Changing a minibinder against a Gemmataceae CoA-binding domain

The target was a CoA-binding domain-containing protein from Gemmataceae, possibly just one domain of it.

Target sequence: MAQPTIAIIGASADRAKFSNKAIRAYLKAGYTVYPVHPTATTIEGLTVYPNVAALPVSQLDRASLYLPPAIGVTVLPDLAKLQIGELYLNPGADGPEVIAKAQELGLNALQACSLIAAGFHDDPDA

Starting binder: MSEEEVKEAYEEIKNNPKMQKLFEDMIKESGEESGIKFRGQQILLELKEKGKVSYDNLFSVHKLFFPKLSDEEIDNMIRISAKMLGLEEILN

The predicted pose of the binder on its target:
Amino acid sequence: MAQPTIAIIGASADRAKFSNKAIRAYLKAGYTVYPVHPTATTIEGLTVYPNVAALPVSQLDRASLYLPPAIGVTVLPDLAKLQIGELYLNPGADGPEVIAKAQELGLNALQACSLIAAGFHDDPDA
Amino acid sequence: MSEEEVKEAYEEIKNNPKMQKLFEDMIKESGEESGIKFRGQQILLELKEKGKVSYDNLFSVHKLFFPKLSDEEIDNMIRISAKMLGLEEILN
């Protein structure tokens, strides 16, 4: 497996949303991208997984959280079952309860925007 | 010197319509505090692309956007930013 991998948790089909911008940025950066959303089936031409447990992998190079903290904190136990290189807690998702839970579970969490981490300080769309 | 480099990066980002639009989009989606964090990260990425990342430049950017934070709090944020940029060596 040569391509790096990322899960986008809280994915959206709305191209104005940062979770959608992140999908497009990571595709341009050469990642295999796994969008996660409870009800969507296709986003940006990609298969969407209904939850983290449904992901078809046991490891990820990156995971990126785009959920309100009260919801995001509930997703972390399933993420901890995977080998994850870096977990990005984007602005708006980086509440203290999410940070504390990630530390408890031993997740390598970073309070940083995953779009910036992919090298994009403007919209990835040309 | 570090202040001059930070000011140059800030002006480039502020005057770039796409980068300014993205900053405004972050505010709309996640609020002003999130937008300010994001803008600081935009500047840090610009500095990295110019080969000008140093502890002093990172400190200057964080002080600009978080003037009420203590130096210790800014140092902690710099450590996060350096890890995001893959540049932990600047922290010694």

Nothing was tested at the bench, so every structure and every effect on binding below is a model's prediction.

Round 1. Computationally, the binder carrying S to N at position 34 bound favorably compared with the starting design. Both residues, in binder helix 3, rested against target P91 and hydrogen-bonded to the backbone of G92. The longer amide may have reached that loop more comfortably, but the unchanged contacts did not explain the gain. Binder D25 also ended up near the like-charged target D123. N34 was kept, making this variant the parent, the design to build on and compare against.

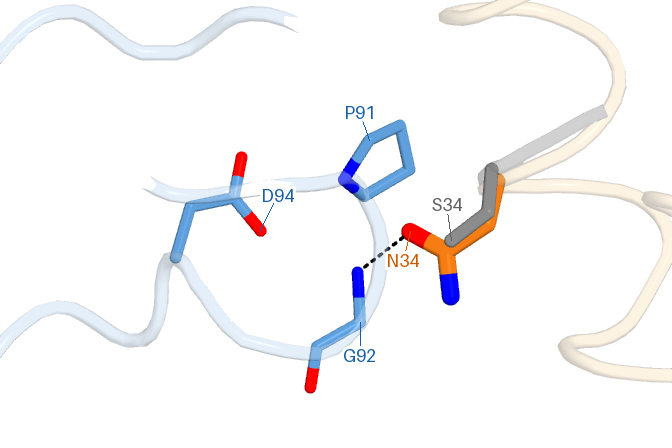
S to N at position 34 beside target P91, G92 and D94, with the old side chain gray, the new one orange and target residues blue. Dashes in these pictures mark polar contacts in a single prediction; some don't hold up in repeat predictions, and the text doesn't count them.

Round 2. I'd call K to Y at position 18 plus M to L at 26 a big loser for predicted binding. In helix 2, Y18 gave up the lysine's contact with target A126, kept D122 and added F120, D123 and P124, while L26 met target F18 and P91 as methionine had. The binder shifted, with its M19 leaving target H121 and its L22 leaving K21 and D122. The new contacts apparently did not make up for that rearrangement, and the parent stayed.

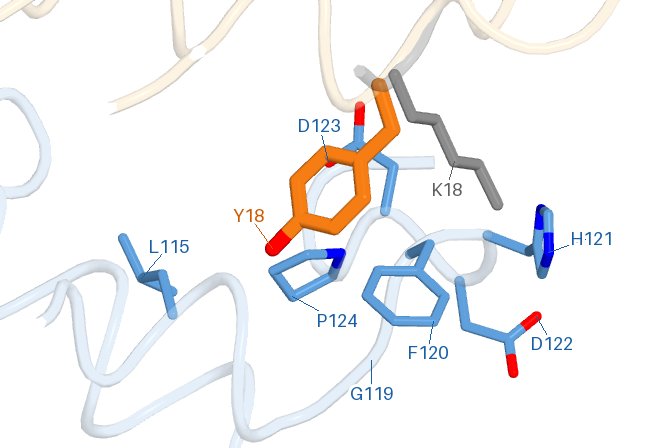
K to Y at position 18 near target F120, D122, D123 and P124, with the old binder laid onto the new pose.

Round 3. For A to S at position 9 with L to A at 44, the model expected binding to rise. Neither position, in helices 1 and 3 respectively, touched the target consistently before or after, so the contacts offered no explanation. An effect on how the binder's own helices settled was possible. Both changes went into the parent.

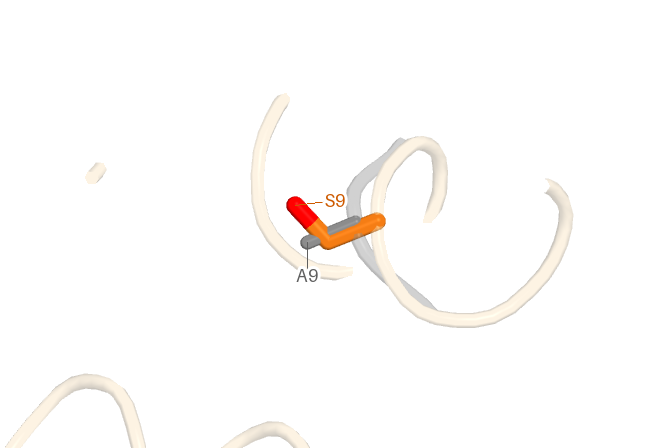
A to S at position 9, with no target residue close enough to draw.

Round 4. E to W at position 29 with Q to M at 41: a much worse binder, by prediction. The model could not place this variant reliably. In the parent, E29 of helix 2 lay against target K17 and F18 and hydrogen-bonded to the F18 backbone, while Q41 of helix 3 met A112 and I116 and bonded to the C113 backbone. Both polar side chains were exchanged for hydrophobic ones, and this round could not apportion the damage. Neither change was kept.

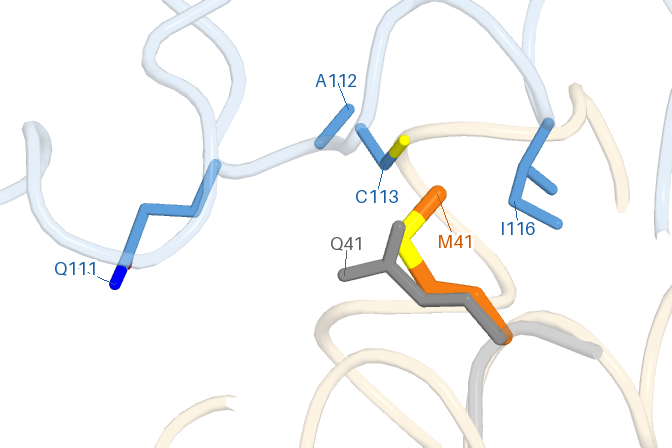
Q to M at position 41 near target Q111, A112, C113 and I116, with the variant laid onto the earlier design's pose.

Round 5. With F to W at position 38, Q to L at 41 and I to T at 80, affinity was estimated to be far lower than the parent's. Again no dependable pose emerged. Binder F38 had sat against target F18, C113 and I116, with Q41 a helical turn away and I80 of helix 5 touching target Q111. A bigger ring beside a branched leucine may have fitted that patch poorly, though the threonine could also have contributed. All three were dropped.

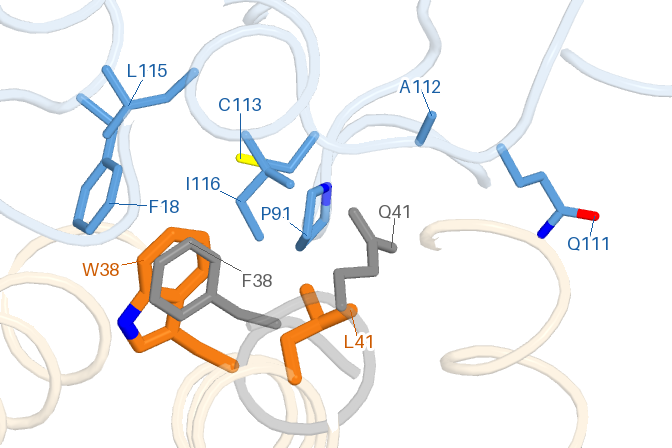
F to W at position 38 and Q to L at 41, with target F18, P91, A112, C113 and I116.

Round 6. Incorporating F to Y at position 23, M to Y at 26 and E to K at 46 was predicted to boost affinity. Y26 kept the methionine's contacts with target F18 and P91 and added a hydrogen bond to the P91 backbone. Tyrosine suits such a spot, offering a ring for nonpolar neighbors and a hydroxyl for a backbone carbonyl. K46 leaned on target H121 where glutamate had hydrogen-bonded, and position 23 stayed off the interface. Binder Q42 also gained target I116, and binder L22 traded L115 for D123. Y26 was my likeliest explanation, but it was not tested alone, and all three were carried forward.

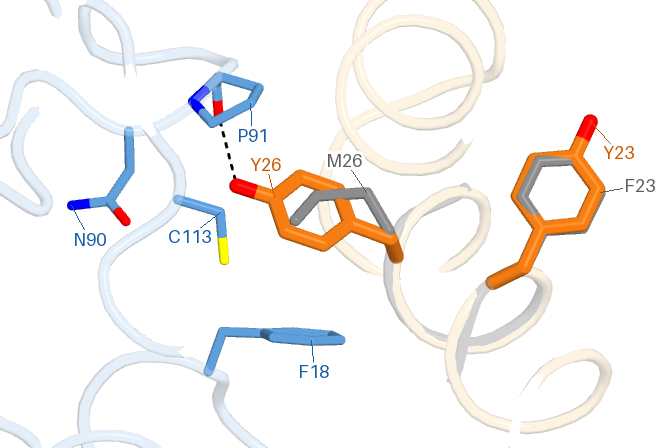
M to Y at position 26 and F to Y at 23, with target F18, N90, P91 and C113.

Round 7. In the calculation, the binder carrying E to D at position 49 bound comparably to the parent. E49 in helix 3 had hydrogen-bonded to target H121, whereas aspartate, one carbon shorter, only grazed it. That suggested the bond was worth little. With nothing gained, E49 remained.

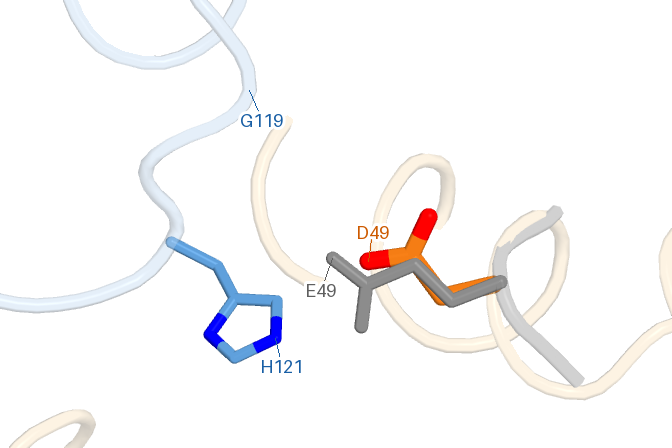
E to D at position 49 beside target G119 and H121.

Round 8. I'd call Y to E at position 26, E to H at 49 and L to S at 85 a heavy loser for modelled binding. The variant found no convincing placement. Binder L85 had only brushed target I116, and the bond from position 49 had already looked dispensable. My main suspect was therefore E26, which replaced the ring against target F18 and P91 with a charge that is costly to bury. The parent was retained.

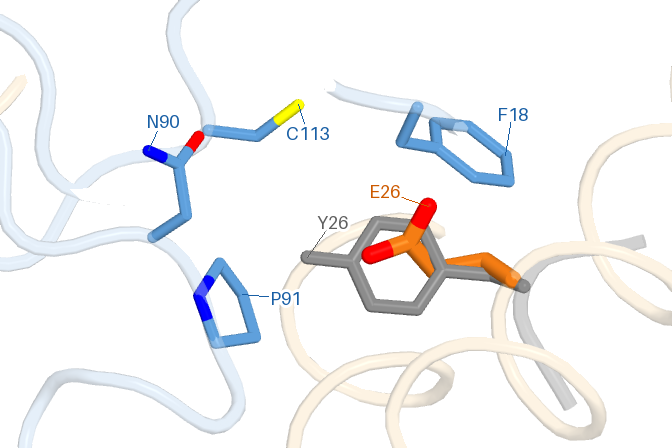
Y to E at position 26 near target F18, N90, P91 and C113, with the variant laid onto the earlier design's pose.

Round 9. For Q to I at position 41 with M to W at 84, the model expected binding to fall. I41 touched target P91 and C113 as well as A112 and I116, but could not make the glutamine's backbone hydrogen bond. In helix 5, W84 kept target A112 and A117 and reached Y88 while losing I116, which binder Q42 also lost. These less flexible side chains may have fitted less snugly around I116. Neither was adopted.

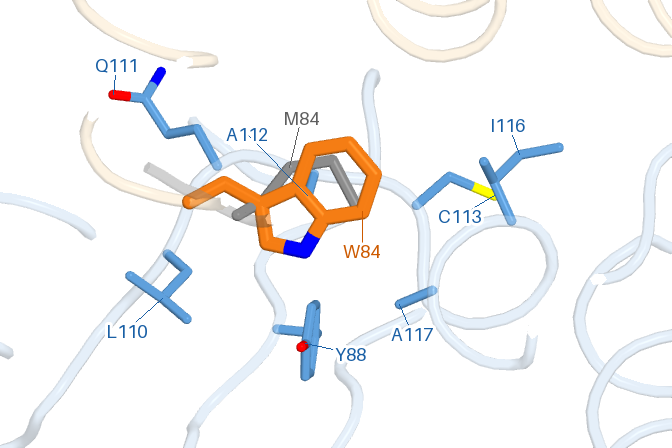
M to W at position 84 among target Y88, A112, I116 and A117.

Round 10. E to K at position 29 with F to W at 38: a far weaker binder in the model. K29 made no lasting contact, giving up target K17 and F18 along with the backbone hydrogen bond. Lysine cannot accept that bond, and K17 may have repelled it. W38 held on to target I116 but lost C113, so the larger ring touched less. Either change could have been responsible, and both were discarded.

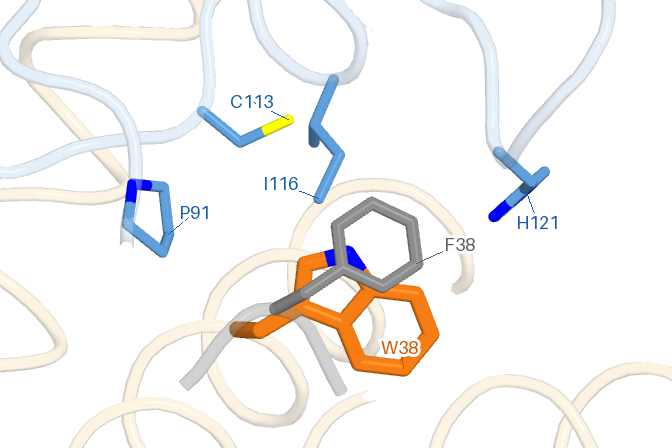
F to W at position 38 with target P91, C113, I116 and H121.

Round 11. The variant with M to R at position 84 had an estimated affinity far below the parent's. Like tryptophan, arginine kept target A112 and A117 and reached Y88 but left I116, and binder Q42 again lost I116 too. As a lone change, this showed that position 84 mattered in the model. I inferred that methionine's slim, uncharged chain fitted this nonpolar patch better than a bulky or charged one. M84 stayed.

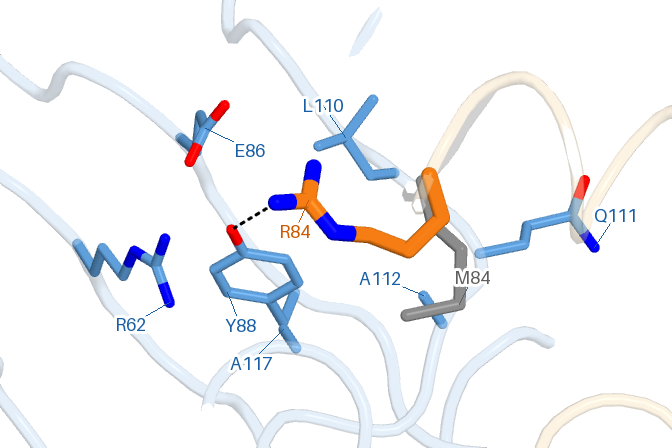
M to R at position 84 with target R62, E86, Y88, A112 and A117.

Round 12. Incorporating M to V at position 19 and F to R at 38 was predicted to reduce affinity sharply. The shorter V19 in helix 2 no longer reached target H121. R38 lay against target F18 and P91, abandoning C113 and I116 and bringing a charge into largely nonpolar surroundings. Binder Q42 lost some of its hold on H121 as well. Both changes plausibly hurt, and the parent stood.

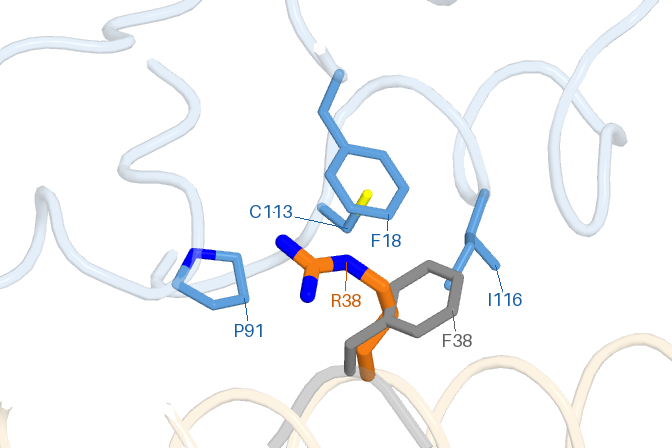
F to R at position 38 among target F18, P91, C113 and I116.

Round 13. Computationally, the binder carrying L to F at position 45 bound unfavorably compared with the parent. L45 in helix 3 had nestled against target I116, G119, F120 and H121. The phenylalanine lost F120, and binder Q41 and Q42 both came away from I116. The ring was probably too large or too flat for the site and disturbed its neighbors, so L45 was kept.

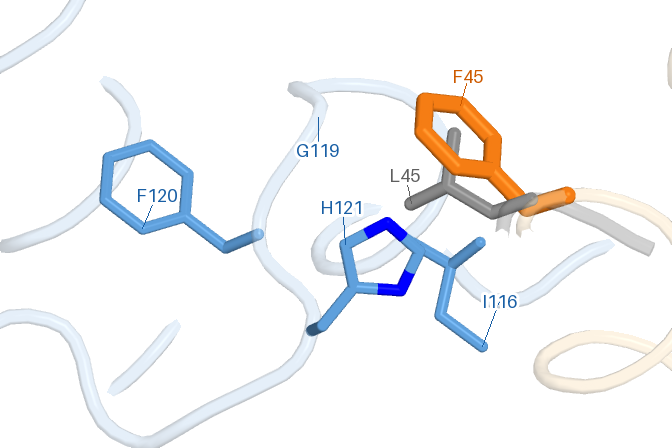
L to F at position 45 against target I116, G119, F120 and H121.

Round 14. I'd call F to Y at position 38, Q to A at 41 and L to S at 85 a big loser for computed binding. Y38 kept target C113 and I116 and added F18. A41 retained only I116, losing A112 and the bond to the C113 backbone, while S85 lost the leucine's faint touch on I116. Binder Q42 also let go of I116 and its bond to the H121 backbone. A gap at 41 or a poorly accommodated hydroxyl at 38 could have loosened helix 3. None was carried forward.

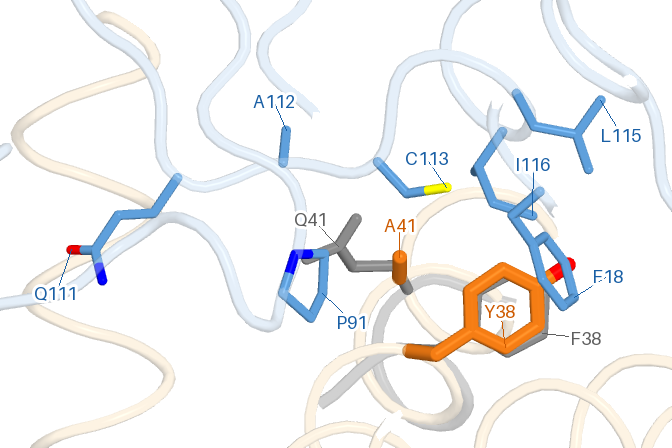
F to Y at position 38 and Q to A at 41, with target F18, A112, C113 and I116.

Round 15. For Q to M at position 41, the model expected binding to hold. M41 lost the hydrogen bond but lay against target P91, A112, C113 and I116, while binder K83 and M84 lost target L110 and A117 respectively. Extra packing from a long, flexible chain apparently made up the difference. This pointed toward W29 as the trouble in round 4, although the parent had differed then. Q41 remained.

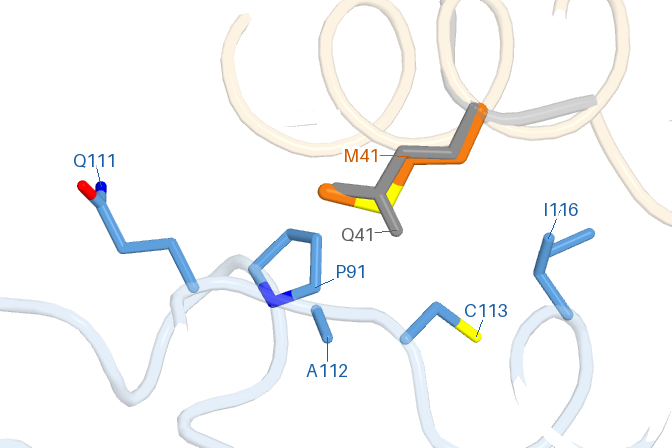
Q to M at position 41 with target P91, Q111, A112, C113 and I116.

Round 16. L to Y at position 22, Y to F at 26 and L to I at 45: a much poorer predicted binder. Y22 in helix 2 left target K21, spread onto L115, H121 and P124, and hydrogen-bonded to the F120 backbone. F26 kept target F18 and P91 but had no hydroxyl for the P91 bond, and I45 lost target G119 and F120. Binder Q42 and K46 also lost packing against H121. The large tyrosine may have gained its contacts at helix 3's expense, but no change was isolated. All were set aside.

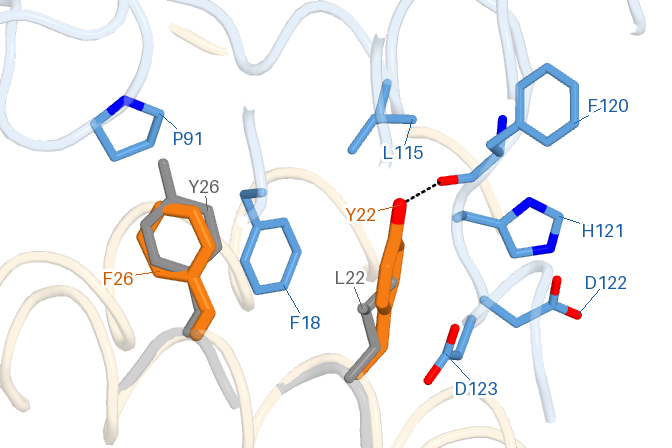
L to Y at position 22 and Y to F at 26, with target F18, P91, L115, F120, H121, D122 and D123.

Round 17. With M to Y at position 19, L to Y at 22 and L to K at 45, affinity was estimated to be far lower than the parent's. No trustworthy pose was available to inspect. In the parent, all three residues had touched the target stretch from G119 to D123. Two added rings may have crowded that loop, and K45 would have put a charge where leucine had met I116 and F120. The parent was unchanged.

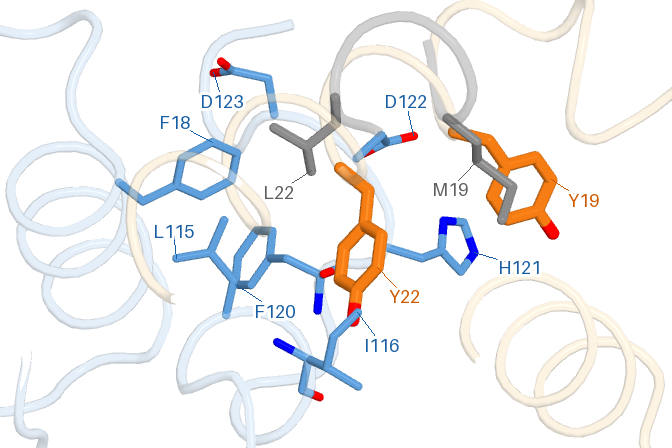
L to Y at position 22 and M to Y at 19 near target F18, F120, H121, D122 and D123, with the variant laid onto the earlier design's pose.

The best design overall came from round 6 and carried S9, Y23, Y26, N34, A44 and K46. It was predicted to bind far better than the starting design, with a confidently modelled interface.

Final binder: MSEEEVKESYEEIKNNPKMQKLYEDYIKESGEENGIKFRGQQIALKLKEKGKVSYDNLFSVHKLFFPKLSDEEIDNMIRISAKMLGLEEILN

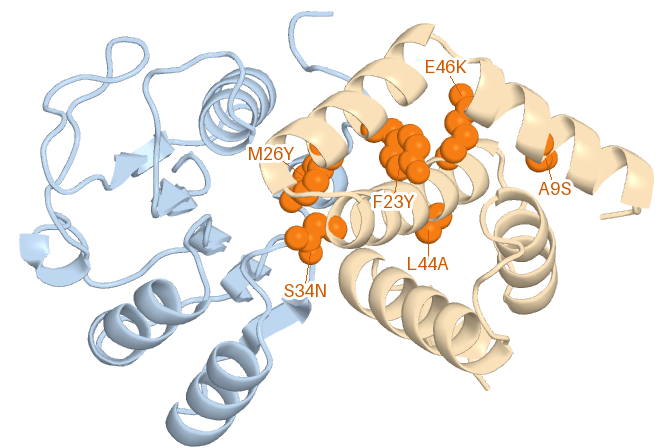
The whole final complex, with the target pale blue, the binder pale orange and the side chains that differ from the start as orange spheres.

The predictions favored a binder that covered target F18, P91 and the stretch from A112 to H121 with closely fitting, mostly nonpolar side chains. Single changes gave the firmest evidence: leucine was preferred to phenylalanine at binder position 45, methionine to arginine at 84, and asparagine to serine at 34, beside target G92. Position 41 accepted either glutamine or methionine, both long and flexible, and position 49 tolerated losing its hydrogen bond to target H121.

Combined changes suggested, less firmly, keeping binder F38 against target C113 and I116, Y26 for its ring and its bond to the P91 backbone, and E29 beside K17 and the F18 backbone. Binder M19 and L22 also looked best left alone. What the predictions disfavored was extra bulk at 22, 38, 45 or 84, charge at the nonpolar contacts of 26, 38, 45 or 84, and new contacts that came at the cost of the binder's hold on target I116 and H121.